# Substitutions in a minibinder against an HTH crp-type domain-containing protein

Our target is an HTH crp-type domain-containing protein from Synechococcales.

Target sequence: MTTSLLKRPLRLTLHPQDVLPEAMSWRLLEGYVRSATWDAEGESITLGLWGPNDVISSEDPALQPMELQCLTTVVVEHIELNPDDQHQHLRRERQMLAELLTIQRIRSAEHRLMSLLTWIGRRHGQLSSRGCRLSLNELNLTHRALAELCGLTRVTVTKLLSRFRLDGQLVAVGGGDLLIPKLP

Starting binder: EVTFYVTGESAEEDLALPGQRPDPDGRGLRITLDGDELTDEEIALIERIIRSYVRHYERRRRRR

Predicted structure:
Amino acid sequence: MTTSLLKRPLRLTLHPQDVLPEAMSWRLLEGYVRSATWDAEGESITLGLWGPNDVISSEDPALQPMELQCLTTVVVEHIELNPDDQHQHLRRERQMLAELLTIQRIRSAEHRLMSLLTWIGRRHGQLSSRGCRLSLNELNLTHRALAELCGLTRVTVTKLLSRFRLDGQLVAVGGGDLLIPKLP
Amino acid sequence: EVTFYVTGESAEEDLALPGQRPDPDGRGLRITLDGDELTDEEIALIERIIRSYVRHYERRRRRR
Repeated sequence: MTTSLLKRPLRLTLHPQDVLPEAMSWRLLEGYVRSATWDAEGESITLGLWGPNDVISSEDPALQPMELQCLTTVVVEHIELNPDDQHQHLRRERQMLAELLTIQRIRSAEHRLMSLLTWIGRRHGQLSSRGCRLSLNELNLTHRALAELCGLTRVTVTKLLSRFRLDGQLVAVGGGDLLIPKLP
Repeated sequence: EVTFYVTGESAEEDLALPGQRPDPDGRGLRITLDGDELTDEEIALIERIIRSYVRHYERRRRRR
């Protein structure tokens, strides 16, 4: 057997709140991961949300401190990124940061939260002729996690989500899923 | 297929070997490779993964 370089798939299974190993790159096979840093107070700052088929990496020291935090049970496969793949991943990270920053600049809390939900749905939801179906439970995104992402309190998020349902901007569908039936 | 199970409490003491694993229903890291014998490179990679996991587990205990 010729194995001059390790090419055999190595996979990890991790659980919610686990952190992926430092200075390595992975392909996410199952589950969802949050890339995060923290402020001087130790509060977490989300840099990205990643799901199945995404490449995720903590190899770039220029982005320290950063953790790849498991939101759910995840399965990842170890990969080696060549320079072109690393460049492509950095572009994807930059685009994601720009989109999240743009959402954070929305002054209306109501519009900011709906824009965040739409953004999550487009990336990790299911698109159909009826709109975008999103499962917060599948991503393990609590009202507290949404509050952190939007710069709101948990109570405000809960109140806004209820109002969105009452006025038809979100439709509760089976299994705890949400449908965003019409996008602005 | 070779599978390792690592818990935060037991990870510093040993690696689970094929046929000798801790309670699989517990929480912890599972490492899986297809195939049989591990190369030295694969062992080194697995050691790096385990060290990072144990370090993270210790940091989480301190933050709580």

Every structure and outcome we discuss is a computed prediction, plausible but unverified by measurement.

## Arg30→Lys, Tyr53→Phe, Arg60→Leu

These substitutions leave predicted binding about the same as that of our reference, the starting binder. On the binder's second strand, Lys30 keeps the backbone hydrogen bond and packing with target Thr13. On its helix, Leu60 gives up hydrogen bonds to target Gln17, which therefore look dispensable. We keep the reference.

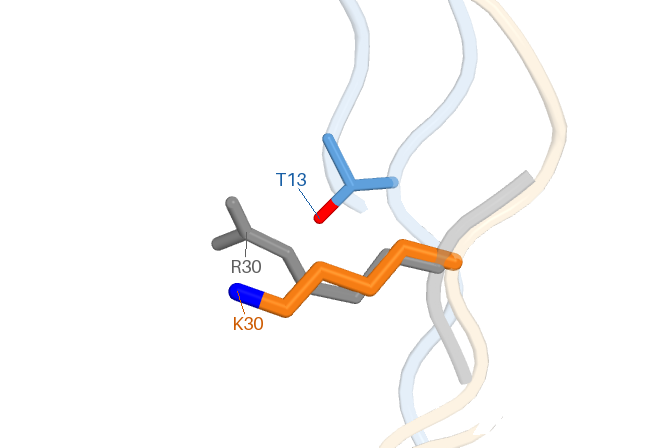
Arg30→Lys beside target Thr13, with the old side chain gray, the new orange and target residues blue. Only one of the repeated predictions is pictured each time, with dashes for its possible hydrogen bonds; only those that persist from model to model count as bonds in the text.

## Arg21→Gly, Leu33→Asn, Tyr53→Phe, His56→Phe

The predicted binding outlook here is strongly negative. Strand residue Leu33 rests against target Leu10, and the polar asparagine loses that contact. Phe53 gains packing with target Leu14 and Pro21, apparently too little to compensate.

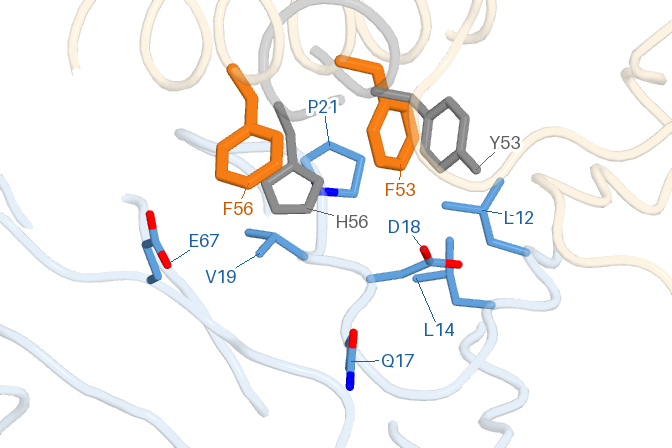
His56→Phe and Tyr53→Phe near target Leu14, Val19 and Pro21.

## Val2→Ile, Glu12→Asp, Leu33→Gln, Arg60→Lys

Checked computationally, this design looks like a downgrade. The binder shifts, Gln33 lets go of target Leu10, and Lys60 leaves target Gln17. Binder positions 2 and 12 make no lasting contact before or after.

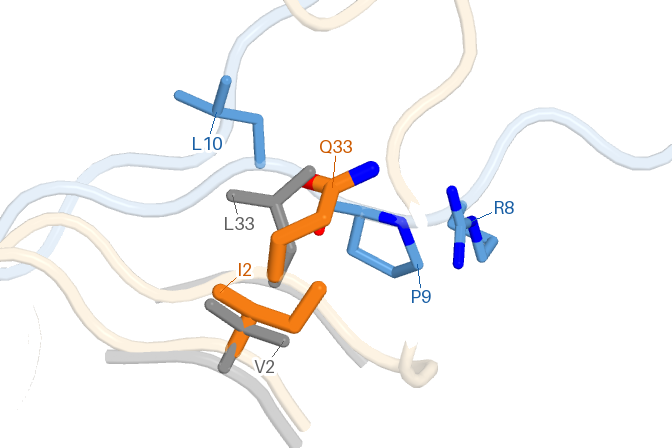
Leu33→Gln and Val2→Ile, with target Arg8, Pro9 and Leu10.

## Gly35→Tyr, Glu37→Asp, Arg60→Lys

Predicted affinity turns out lower. In the loop between strand and helix, Asp37 trades a backbone hydrogen bond for a salt bridge with target Arg8. But the binder moves, and its Leu29 leaves target Leu12 and Leu14, a hydrophobic loss that may outweigh the charge pair.

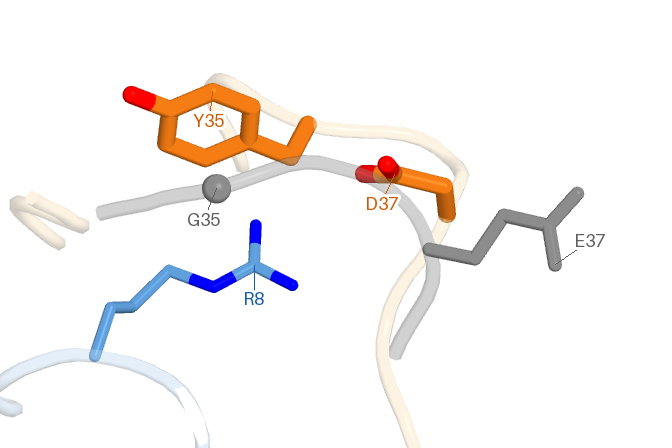
Glu37→Asp and Gly35→Tyr beside target Arg8.

## Asp34→His, Glu37→Asp, Glu42→Tyr, Arg60→Pro

With these in place, the modelled binder falls far short of the reference. Positions 34, 37 and 42 all lose their polar links to target Arg8, and the binder repositions. Tyr42 lies against target Leu6 and Leu10, but a neutral ring cannot replace a salt bridge.

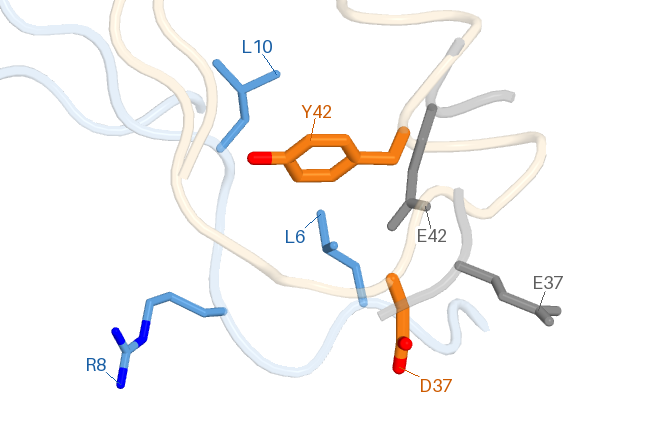
Glu42→Tyr and Glu37→Asp, with target Leu6, Arg8 and Leu10.

## Leu33→Thr, Gly35→His, Leu38→Asp, Arg48→Asn

Against the target, this design is predicted to perform far worse than the reference. Previously, Leu33 touched target Leu10 and Arg48 touched target Met24. Now the binder cannot be placed reliably, so we have no new contacts to interpret.

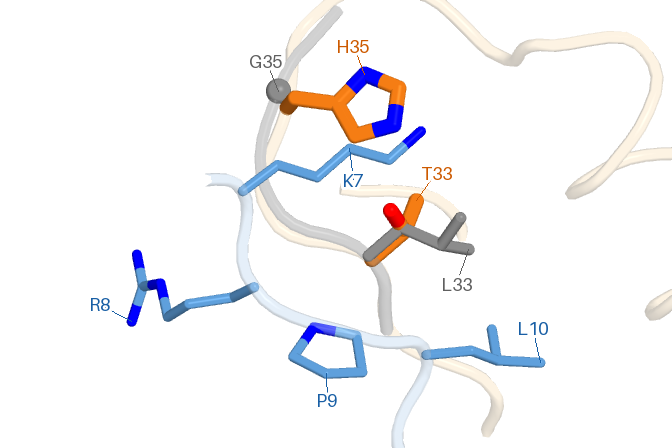
Leu33→Thr and Gly35→His, with target Lys7 through Leu10.

## Arg30→Ala, Arg48→Glu, Arg59→Tyr

These substitutions make little difference to predicted binding. Ala30 loses packing with target Thr13 but keeps the backbone hydrogen bond, which needs no long side chain. Glu48 still touches target Met24 despite the reversed charge, and Tyr59 drops the salt bridge to target Glu22. The starting binder remains our reference.

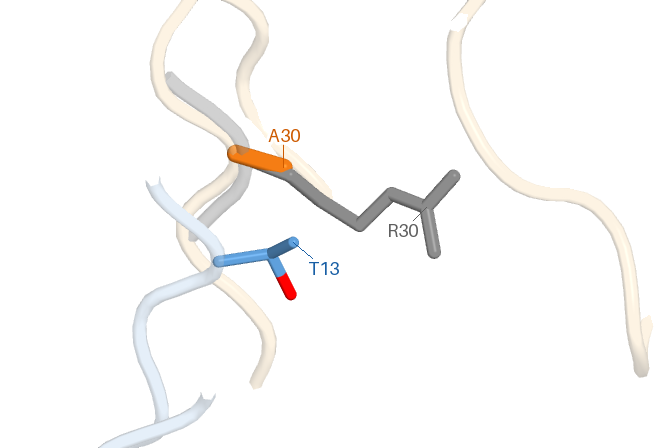
Arg30→Ala beside target Thr13.

## Asp23→Lys, Arg30→Lys, Leu33→Gln, Arg62→Ala

The predicted binding outlook is positive. Gln33 keeps leucine's contact with target Leu10 and adds hydrogen bonds to the backbone of target Arg8 and Pro9. Binder Asp34 gains a backbone pairing with that proline, and binder Ile46 reaches target Leu10. Lys30 preserves the old contacts, while positions 23 and 62 stay off the interface.

Glutamine plausibly suits this spot because its stem packs while its amide bonds. Yet it made no lasting contact in the earlier design, so context seems to matter. We carry all four substitutions forward as the new reference.

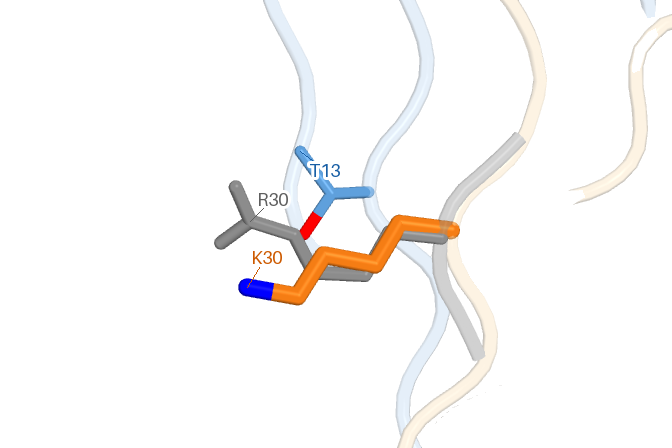
Arg30→Lys next to target Thr13.

## Leu29→Tyr, Leu38→Arg, Arg48→Thr, Tyr53→Phe

In the model, this looks like a large downgrade. Arg38 brings a positive charge close to target Arg8, probably repelling it. Meanwhile, Tyr29 loses target Leu12, and Phe53, lacking tyrosine's hydroxyl, loses the hydrogen bond to target Asp18.

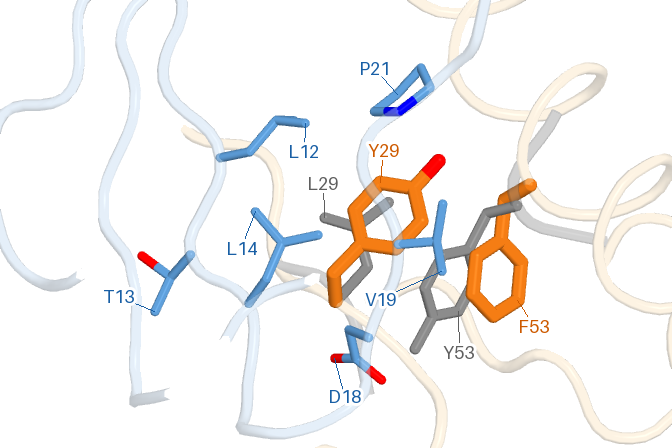
Leu29→Tyr and Tyr53→Phe near target Leu12, Leu14 and Asp18.

## Gly26→Gln, Thr32→Tyr, Gly35→Gln

Computed affinity comes out much lower. Thr32 pairs backbone to backbone with target Arg11, and Tyr32 does not. Binder positions 26 and 28 also lose their hydrogen bonds to target His15, suggesting that the strand and its preceding loop loosen together.

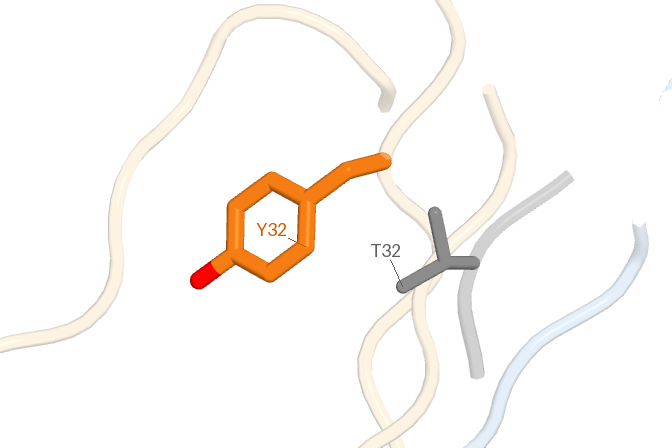
Thr32→Tyr, with the old binder laid onto the new pose.

## Gly35→Met, Asp36→Ala, Ile46→Val

With these substitutions, the binder is expected to trail the reference badly. The original loop residues only graze target Arg8, while Ile46 touches target Leu10. No trustworthy arrangement emerges, so contacts cannot tell us why.

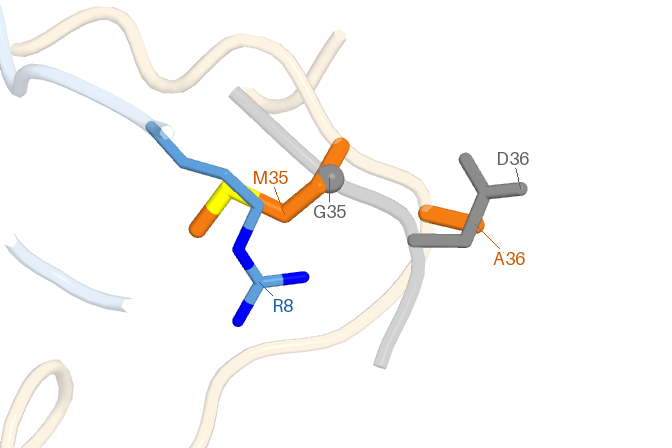
Gly35→Met and Asp36→Ala, with target Arg8.

## Gly28→Ala, Lys30→Ile, Glu37→Leu, Arg60→Ile

This design performs far worse than the reference in the prediction. The binder shifts: Ala28 loses target His15, Ile30 loses target Thr13, and Leu29 between them leaves target Leu12 and Leu14. Perhaps the loop needs glycine's flexibility to lead into the strand. Leu37 retains the backbone bond to target Arg8.

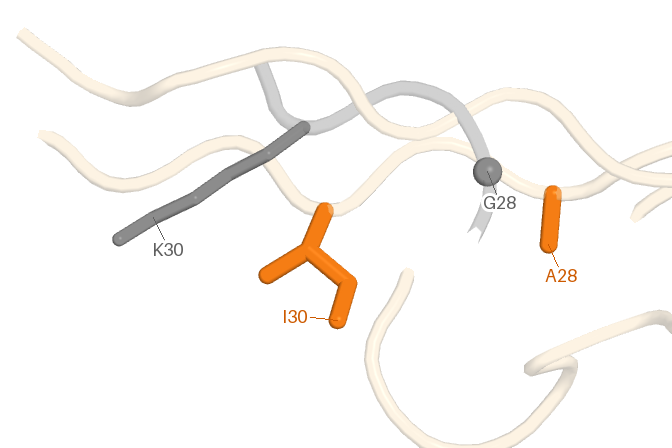
Lys30→Ile and Gly28→Ala, with the old binder overlaid on the new pose.

## Lys30→Ala, Glu42→Arg, Ser52→Pro, Tyr57→Ile

These substitutions make predicted binding much worse. Arg42 bonds to the backbone of target Arg8 but forfeits the salt bridge. Pro52 loses serine's hydrogen bond to the backbone of target Glu22 and may distort the helix. Ile57 gives up the hydrogen bond to target Asp18.

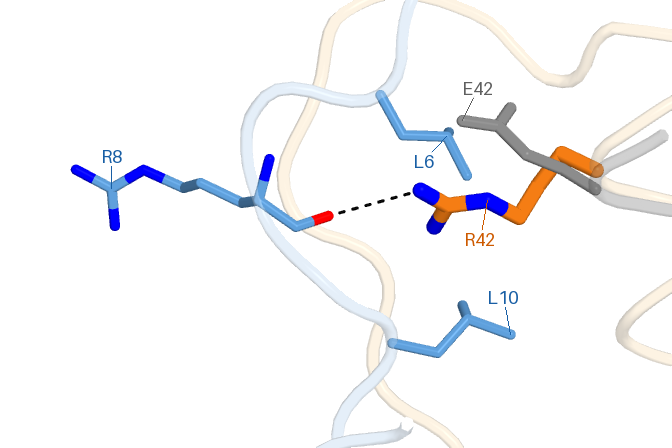
Glu42→Arg among target Leu6, Arg8 and Leu10.

## Gly26→Pro, Gln33→Asn, Tyr53→Phe, Arg63→Ala

The computed binding outlook is strongly negative. Asn33 merely brushes target Arg8, perhaps being too short to both bond and pack. Phe53 moves from target Asp18 to target Leu12, Leu14 and Pro21. The binder shifts, losing backbone bonds to target Thr13 and His15.

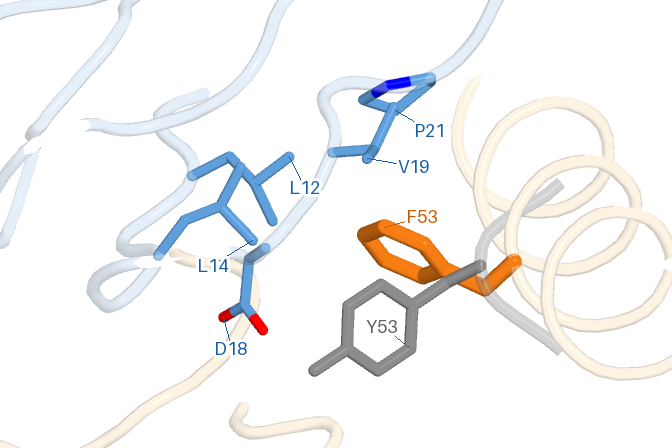
Tyr53→Phe near target Leu12, Leu14, Asp18 and Pro21.

## Leu29→Met, Asp34→Glu, Glu37→Ser, Ile49→Pro

Checked in the model, this looks like a downgrade. On the helix, Ile49 nestles among target Leu10, Leu12, Pro21, Met24 and Trp26. The smaller proline misses target Leu10 and Trp26, probably leaving the patch underfilled. Glu34 loses the backbone pairing with target Pro9, while Met29 and Ser37 preserve their predecessors' contacts.

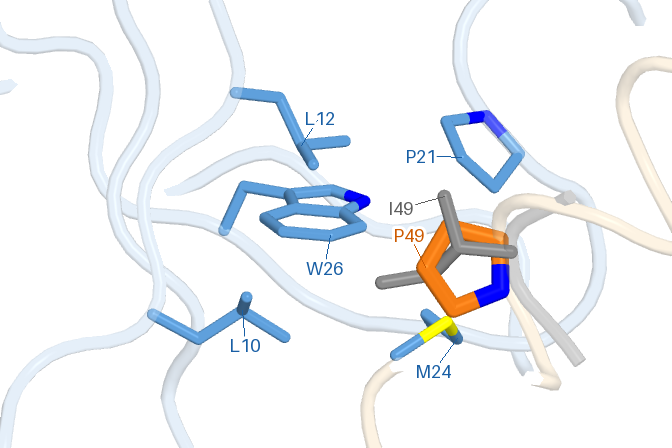
Ile49→Pro facing target Leu10, Leu12, Pro21, Met24 and Trp26.

## Arg27→Met, Asp34→Asn, Arg59→Met, Arg60→Lys

Predicted affinity turns out far lower. Asn34 loses target Pro9, and neighboring Gln33 loses its hydrogen bonds to the target backbone. Met59 drops the salt bridge to target Glu22, but that loss was tolerated earlier, so suspicion falls on the region around position 34.

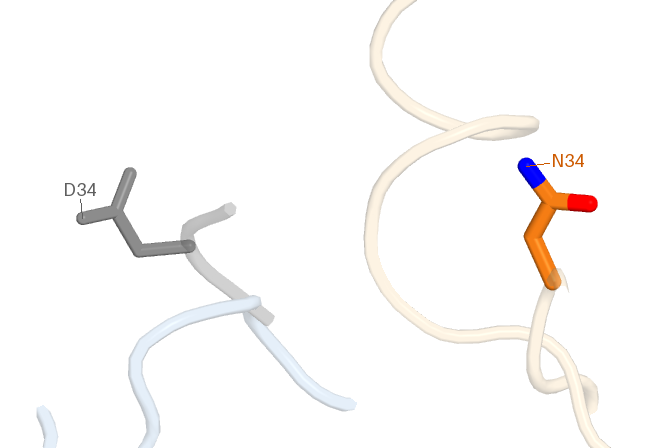
Asp34→Asn, with the old binder superimposed on the new pose.

## Gly26→Asn, Lys30→Arg, Gly35→Ala, Leu45→Val

With these in place, the modelled binder greatly underperforms the reference. Helix residue Leu45 spans target Leu10, Met24 and His78, whereas the shorter valine reaches only the histidine. Asn26 also loses target His15, so the damage may have several sources.

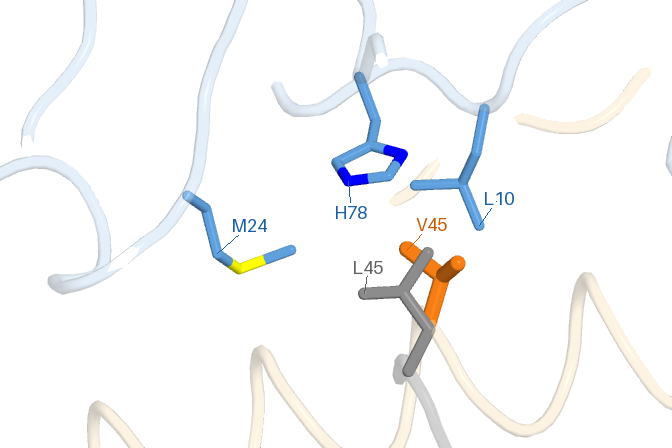
Leu45→Val beside target Leu10, Met24 and His78.

## Gly26→Pro, Asp34→Ala, His56→Phe

Against the target, this design is predicted to perform better than the reference, and we keep all three substitutions. The contacts don't explain the gain: Pro26 still bonds to target His15, Ala34 still meets target Arg8 and Pro9, and Phe56 still covers target Val19. Proline may stiffen the loop, and phenylalanine may suit the nonpolar valine, but each also appeared in a much poorer design.

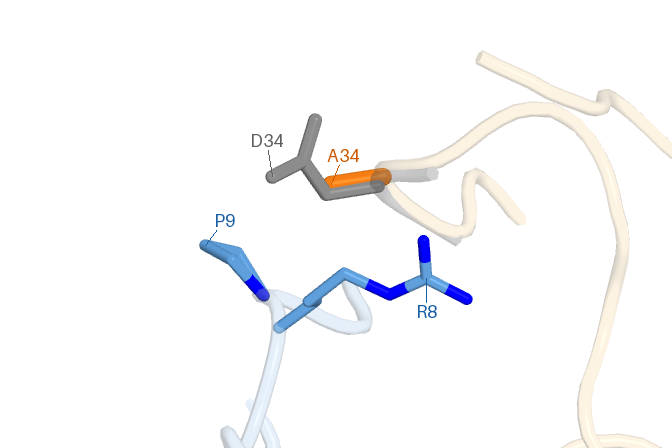
Asp34→Ala beside target Arg8 and Pro9.

## The substitutions together

The best design overall carries Asp23→Lys, Gly26→Pro, Arg30→Lys, Leu33→Gln, Asp34→Ala, His56→Phe and Arg62→Ala. It is predicted to bind better than the start, with a confidently modelled interface.

Final binder: EVTFYVTGESAEEDLALPGQRPKPDPRGLKITQAGDELTDEEIALIERIIRSYVRFYERRRARR

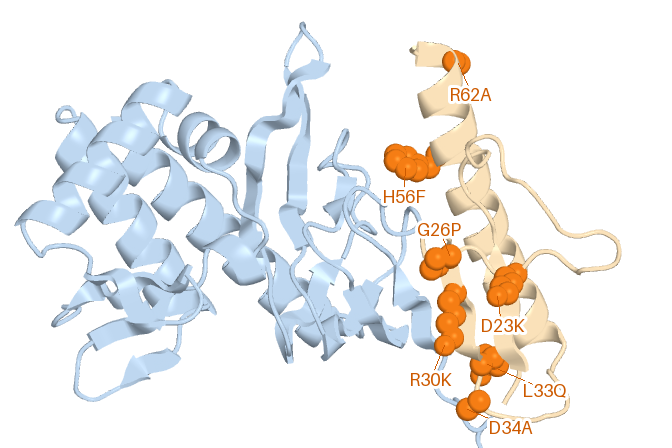
The final complex, with the target pale blue, the binder pale orange and substituted side chains as orange spheres.

## What this target wants

So what do the predictions favor? Because the substitutions came in groups, our answers are inferences.

First, they favor a binder strand whose backbone at positions 30 and 32 pairs with target Thr13 and Arg11. Position 30 tolerates arginine, lysine or alanine, while hydrophobic Leu29 and Ile31 cover target Leu10, Leu12 and Leu14.

Second, they favor a close fit around target Arg8 and Pro9, with glutamine at binder position 33, alanine or aspartate at 34, and a negative charge at 42.

Third, they favor a helix whose Leu45, Ile46 and Ile49 fill the hydrophobic patch around target Leu10 and Met24. Farther along, binder Ser52 bonds to the target backbone, Tyr53 and Tyr57 meet target Asp18, and Phe56 covers target Val19. The binder's Arg59 and Arg60 seem less important.

The predictions discourage positive charge near target Arg8, shorter side chains in the hydrophobic patch, prolines in the helix, asparagine at position 33, and replacing binder Gly28 or Gly35.